Q: The target is glucosamine-6-phosphate deaminase from Vibrio, possibly just one domain: MTDTTNLSNEQLSLLGKALLSVQRLENSLYQSIRALCKQNSSSDTQAIENLTSEQFLKGTITELKPVIQQLYDVFGETLALSSAELNEFLYKRNLVSLSFWQVTTTSVKGNEKLANPTQFLQELIDQCDLWLTKVDHK

The starting binder is a nanobody, with both chains numbered sequentially: EVQLVESGGGLVQPGGSLTLSCAASGFTISTNILAWYRQAPGKKRELVAGITSRGITDYMDSVKGRFTISRDNAKNSVYLQMNSLRAEDTAVYYCAAIDQDPGRETYWGQGTLVTVSS

The two are predicted to dock like this:
Amino acid sequence: MTDTTNLSNEQLSLLGKALLSVQRLENSLYQSIRALCKQNSSSDTQAIENLTSEQFLKGTITELKPVIQQLYDVFGETLALSSAELNEFLYKRNLVSLSFWQVTTTSVKGNEKLANPTQFLQELIDQCDLWLTKVDHK
Amino acid sequence: EVQLVESGGGLVQPGGSLTLSCAASGFTISTNILAWYRQAPGKKRELVAGITSRGITDYMDSVKGRFTISRDNAKNSVYLQMNSLRAEDTAVYYCAAIDQDPGRETYWGQGTLVTVSS
């Protein structure tokens, strides 16, 4: 049985909004990088160009570090988000998408817990909206 | 009707300061993302600074530490404090109000010119 008794209906609603905000930003990032590949088609872009939306930026932060490095080696400043911003987004995306029950359920033992899940979700939604504004300028 | 009206632009010397103001009428800004964009001649419009309804801010790299965006919901206004101005900051500055809900409708002001020149 999954223990969700620590989350209010309001927090569950915010979780839903946060997941949608994350998905919108992921899609916008994917589309922006696809557009860059079309404009700059070369051997340097071929591995990035071959990624599907289901493969794009999926995985743990450790697994994604070389992928992030490759993106910035190829595209650098033409990317709408900095490397620091992308890393922050992926970290928070993984908390929401992969670990949210674990980090918010007090009966589940774990090293990391969110002190204020409501604030975390509200701030993530805001951050995604701001980042989306940067990515969608194209 | 819905309006955003910018003010505070003008001619300033390098190293100088200006405060841009943007007043909203016909709607309340309390739930919007507020942003300043700029467009220099021959260049694309670019995001300078943004602030969410909860006060989370972001800035383009070249203005970090020099520009500060703020909001005053009671005055239905957003501000851009611009310090240490440089020639490359010369542009028309636009205020924008962006819905945070899924529609993301954007309302624009008409712009205010900032010229940084000796």

Where is the site?

A: On a helical surface, where the target's Asp126, Asp129 and Lys134 lie beside Leu130 and Thr133. All structures and binding effects here come from computational prediction, not laboratory measurement.

Q: Were the binder to carry Ile33Gln and Thr52His, how would it fare?

A: Likely better than the start. In CDR1, Ile33 rests on the target's Asp129, whereas Gln33 meets Leu130 and hydrogen-bonds to Thr133. In CDR2, His52 keeps threonine's packing against the target's Asp126 and Leu130 and adds hydrogen bonds to Asp126 and Asp129, though the binder's Gln100 loses its bond to Asp129. Both mutations enter the parent sequence, the best design so far, on which each step builds.

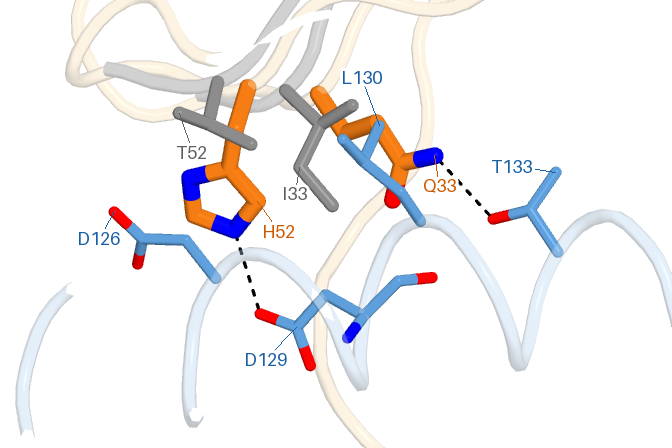
Ile33Gln and Thr52His, with old side chains gray and new ones orange, beside target Asp126, Asp129, Leu130 and Thr133 in blue. In every panel, a dashed line is a polar contact in that particular model; the discussion ignores those that don't recur across predictions.

Q: Should I expect Arg104Tyr to boost binding?

A: No, expect a steep decline. In CDR3, Arg104 lies against the target's Leu132 and hydrogen-bonds to Thr133. With tyrosine, no reliable complex emerges. A rigid, neutral ring may be a poor substitute for a flexible cation near the target's aspartates.

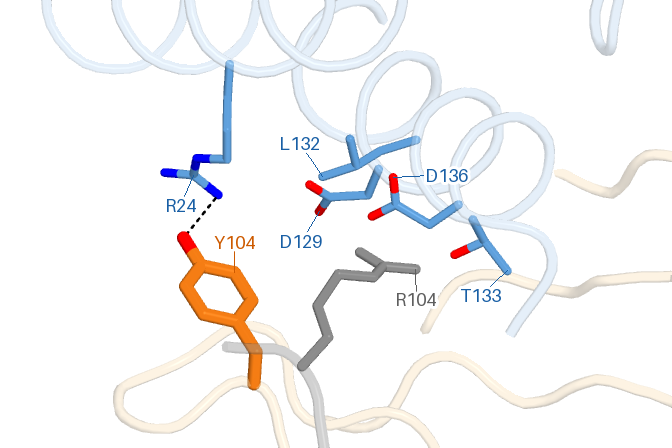
Arg104Tyr with target Arg24, Asp129, Leu132, Thr133 and Asp136.

Q: Is His52Thr an upgrade?

A: No, a predicted downgrade. The binder's placement becomes uncertain without the histidine that bonds to the target's Asp126 and Asp129. His52 therefore seems useful, at least alongside Gln33, and it stays.

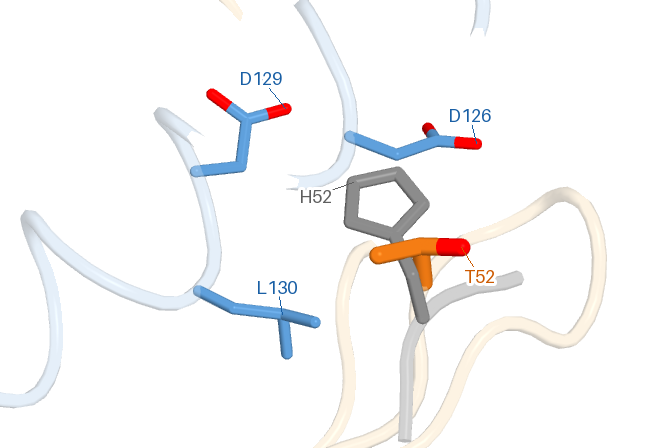
His52Thr with target Asp126, Asp129 and Leu130.

Q: How would the binder fare with Arg54Tyr and Ile56Leu?

A: Likely worse than the parent sequence. In CDR2, Arg54 forms a salt bridge with the target's Asp126, while Ile56 covers Asp126, Gln127 and Leu130. The variant docks differently, with Tyr54 on the target's Ile61, Asn87 and Tyr91, and Leu56 on its Phe120. Losing the charge pair may unmoor the loop, but neither mutation is tested alone.

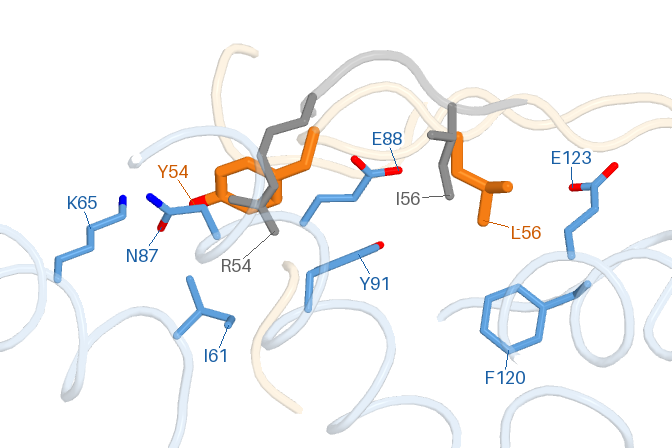
Arg54Tyr and Ile56Leu, the old binder laid onto the new pose, with target Ile61, Asn87, Tyr91 and Phe120.

Q: Should I expect a boost from Gly50Tyr, Arg54Pro, Ile56Val and Arg104Phe?

A: No, expect a large drop, with no dependable pose. Both arginines lose their charge, position 56 shortens, and a bulky ring replaces a glycine that grazes the target's Leu130. Proline may also distort CDR2. Any of these could contribute.

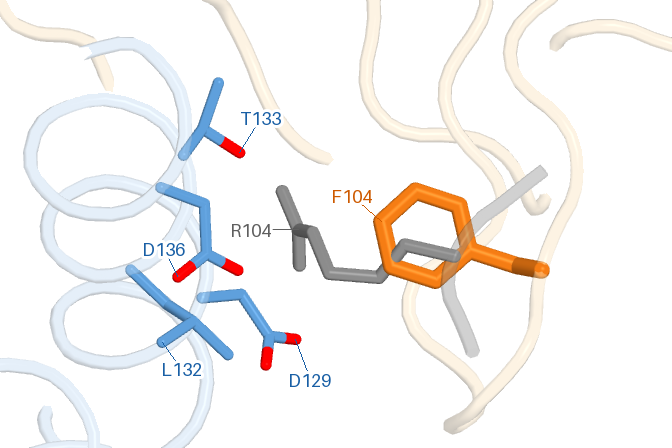
Arg104Phe, overlaid on the earlier pose, with target Asp129, Leu132, Thr133 and Asp136.

Q: Is His52Lys an upgrade?

A: No, a major downgrade in the prediction. His52 fits against the target's Asp126, Asp129 and Leu130, while the lysine variant cannot be placed reliably. Positive charge alone is apparently not enough here, and a more compact side chain may fit better.

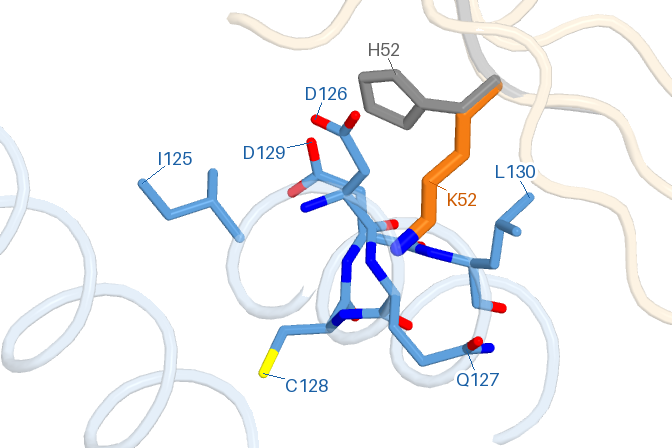
His52Lys, overlaid on the earlier pose, with target Asp126, Asp129 and Leu130.

Q: Were it to carry Gly50Asn and Tyr59Phe, how would it compare?

A: Likely far worse than the parent sequence. Gly50 and Tyr59, both in CDR2, only brush the target's Leu130 and Lys134 respectively, yet the variant has no convincing pose. Such faint contacts do not explain the loss.

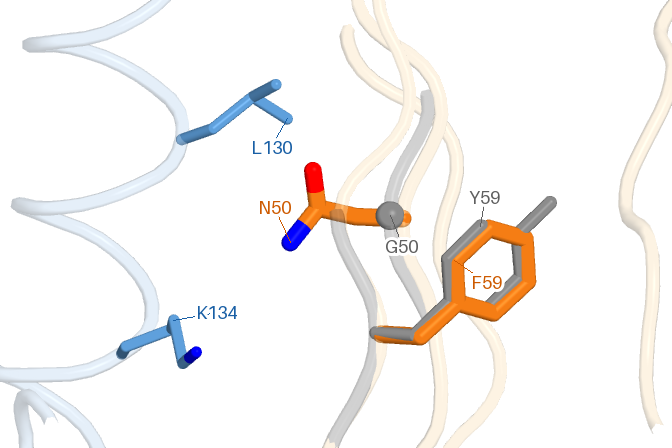
Gly50Asn and Tyr59Phe, overlaid on the earlier pose, with target Leu130 and Lys134.

Q: Should Ile56Val, Asp58Tyr, Tyr59Arg and Arg104His boost binding?

A: No, a sharp decline is predicted, and the docking is uncertain. Tyrosine cannot reproduce Asp58's salt bridge to the target's Lys134, and histidine may lack Arg104's reach toward its Leu132 and Thr133. The individual effects cannot be separated. The parent sequence still carries only the first step's mutations.

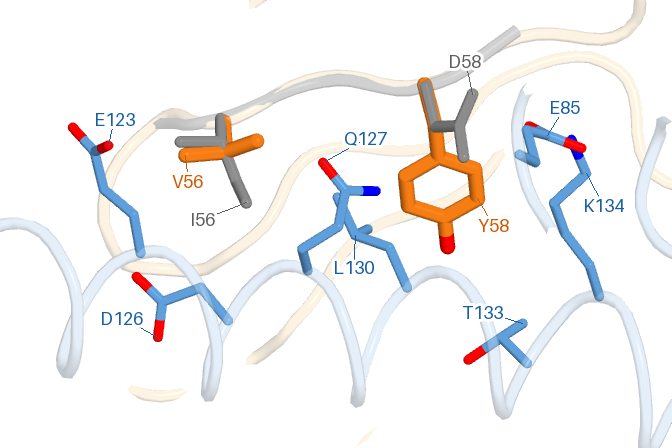
Asp58Tyr and Ile56Val, overlaid on the earlier pose, with target Glu85, Asp126, Leu130 and Lys134.

Q: Is Ile56Met an upgrade?

A: Yes, a large predicted upgrade. Met56 retains isoleucine's contacts with the target's Asp126, Gln127 and Leu130 and extends to Glu123, while the binder's Arg54 gains packing on Asp126. A longer, unbranched side chain probably follows the helix better. The gain comes despite some lost contacts, including His52's hydrogen bond to the target's Asp126. Met56 joins the parent sequence.

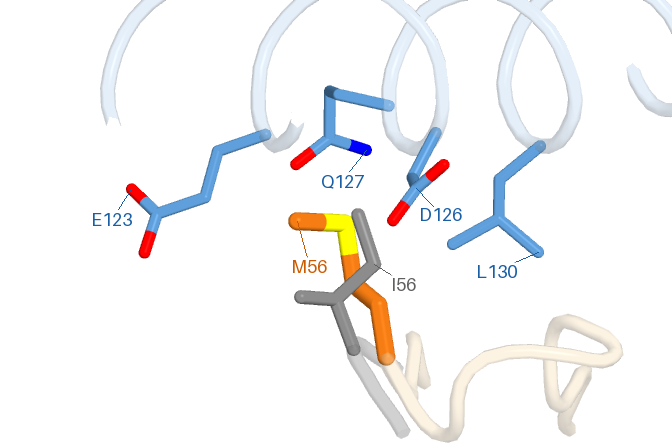
Ile56Met with target Glu123, Asp126, Gln127 and Leu130.

Q: How would the binder fare with Gln33Leu?

A: Likely on par with the parent sequence. Leucine gives up glutamine's hydrogen bond to the target's Thr133 but nestles against Asp129, Leu130 and Thr133. The binder's Arg104 also loses its bond to Thr133, while its Tyr37 gains one to that residue's backbone. The trades seem to cancel, and Gln33 stays.

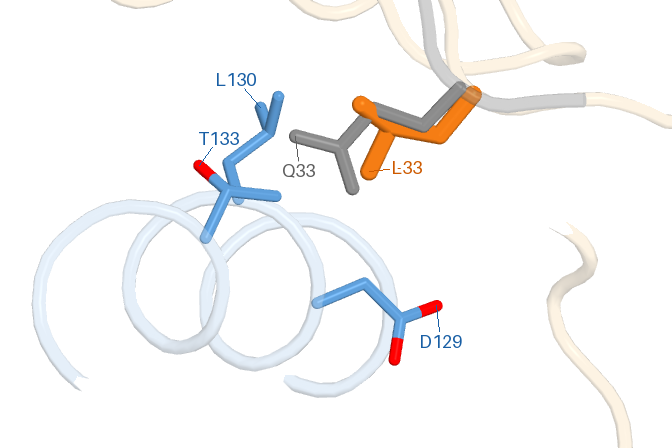
Gln33Leu with target Asp129, Leu130 and Thr133.

Q: Should I expect Gln33Leu, His52Thr, Gln100Thr and Pro102Ser together to boost binding?

A: Yes, a boost is likely. Leu33 sits on the target's Asp129 and Leu130, and Thr52 hydrogen-bonds to Asp126 where histidine bonded to Asp129. In CDR3, Gln100 and Pro102 hardly reach the target, whereas Thr100 contacts its Asp129 and Ser102 makes a backbone hydrogen bond with its Arg24.

His52Thr alone hurts in an earlier background, so its effect may depend on its neighbours, or the other mutations may outweigh it. All four are carried forward.

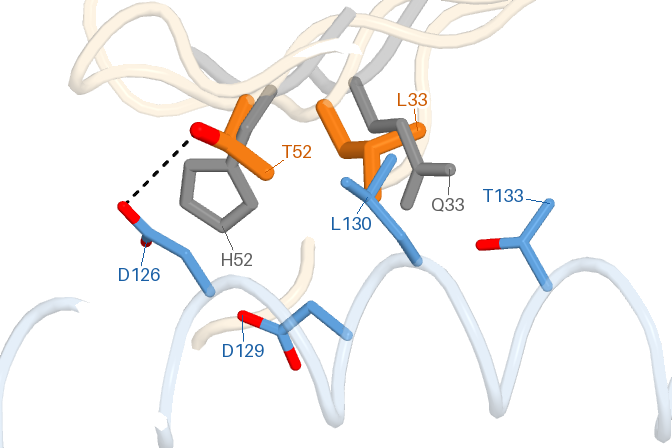
His52Thr and Gln33Leu with target Asp126, Asp129, Leu130 and Thr133.

Q: Is the combination of Thr52Tyr, Arg54His, Thr57Phe and Thr100Tyr an upgrade?

A: No, it is modelled as a severe downgrade, without a trustworthy pose. It replaces Thr52 and Arg54, which both bond to the target's Asp126, and puts rings where small threonines lie near its Asp129 and Leu130. Crowding and the lost salt bridge are plausible causes.

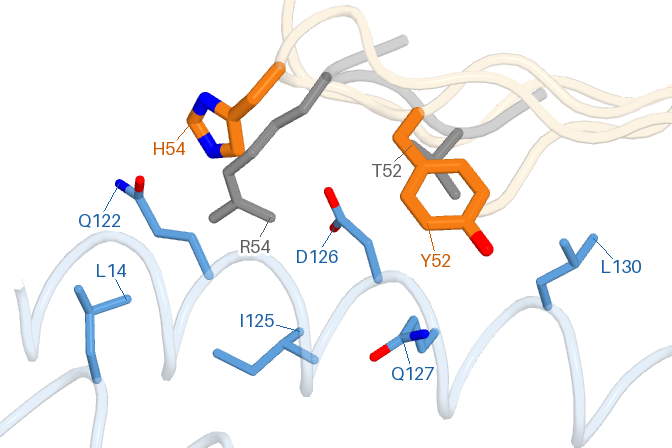
Arg54His and Thr52Tyr with target Gln122, Asp126 and Leu130.

Q: Were the binder to carry Thr100Val, how would it do?

A: Likely level with the parent sequence. The similarly shaped valine leans on the target's Asp129 as threonine does, suggesting that the hydroxyl matters little. Thr100 is retained.

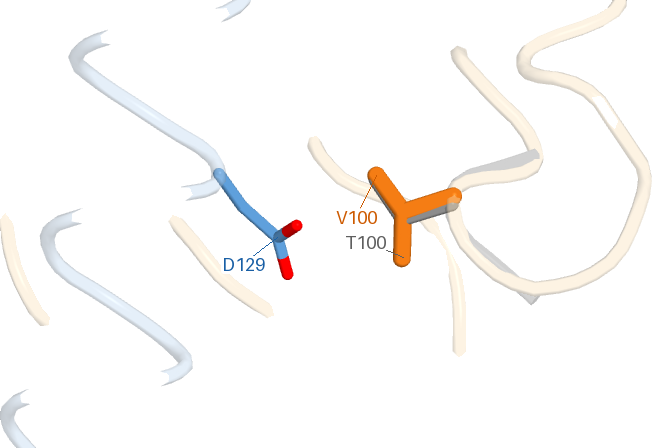
Thr100Val with target Asp129.

Q: Should I expect a boost from Leu33Lys, Thr52His, Arg54Leu and Asp58Phe?

A: No, expect a heavy decline, with no settled placement. The binder gives up its salt bridges to the target's Asp126 and Lys134, and a charge replaces the leucine beside the target's Leu130. His52 works in earlier designs, so the other mutations are likelier culprits.

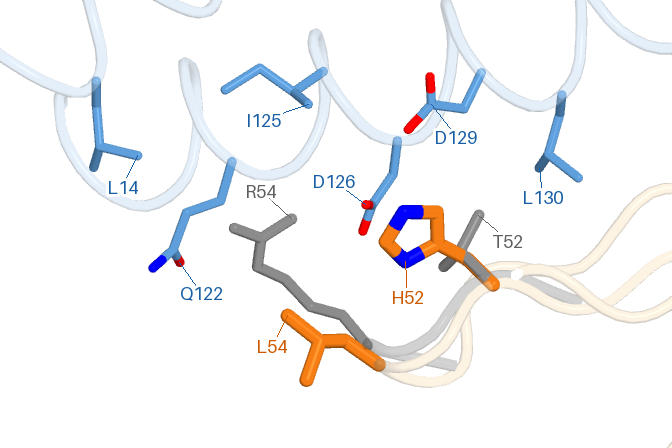
Arg54Leu and Thr52His, overlaid on the earlier pose, with target Gln122, Asp126, Asp129 and Leu130.

Q: Is Leu33Ile with Thr57Arg an upgrade?

A: No, a computed downgrade. Ile33 keeps contact with the target's Asp129 but loses Leu130. Thr52's hydrogen bond and Thr100's packing also disappear. Position 57 only skims the target's Leu130 either way, so the altered branching at 33 may be responsible, though it is not isolated. Neither mutation is kept.

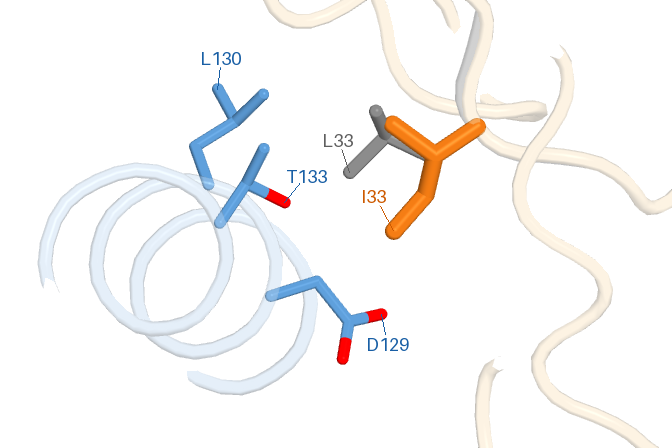
Leu33Ile with target Asp129, Leu130 and Thr133.

Q: Which design ranks best overall?

A: The one differing from the start by Ile33Leu, Ile56Met, Gln100Thr and Pro102Ser: EVQLVESGGGLVQPGGSLTLSCAASGFTISTNLLAWYRQAPGKKRELVAGITSRGMTDYMDSVKGRFTISRDNAKNSVYLQMNSLRAEDTAVYYCAAIDTDSGRETYWGQGTLVTVSS

It is predicted to bind far better than the start, with a confidently modelled interface.

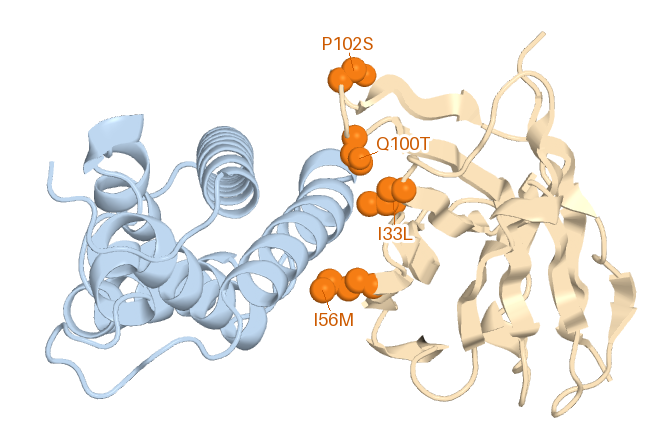
The whole final complex, with the target pale blue, the binder pale orange and side chains that differ from the start as orange spheres.

Q: What does this target want from a binder?

A: The predictions favor packing around the target's Leu130, bordered by complementary charges. On the binder, that means a long, flexible methionine at 56, the clearest single gain, with leucine or glutamine at 33. Position 52 suits a compact hydrogen-bond donor, histidine or threonine depending on its neighbours. Threonine or valine serves at 100, and the best design has serine at 102.

The modelled salt bridges join the binder's Arg54 to the target's Asp126, Asp58 to Lys134, and Arg104 to Asp129 and Asp136. The framework also contributes, with Tyr37 and Arg45 against the target's His137, and Leu47 against its Thr133 and Lys134.

The predictions disfavor lysine at 52 and tyrosine at 104. On the less direct evidence of combined mutations, they also argue against removing the charges at 54 and 58, replacing Gly50, or crowding the loops with aromatic rings.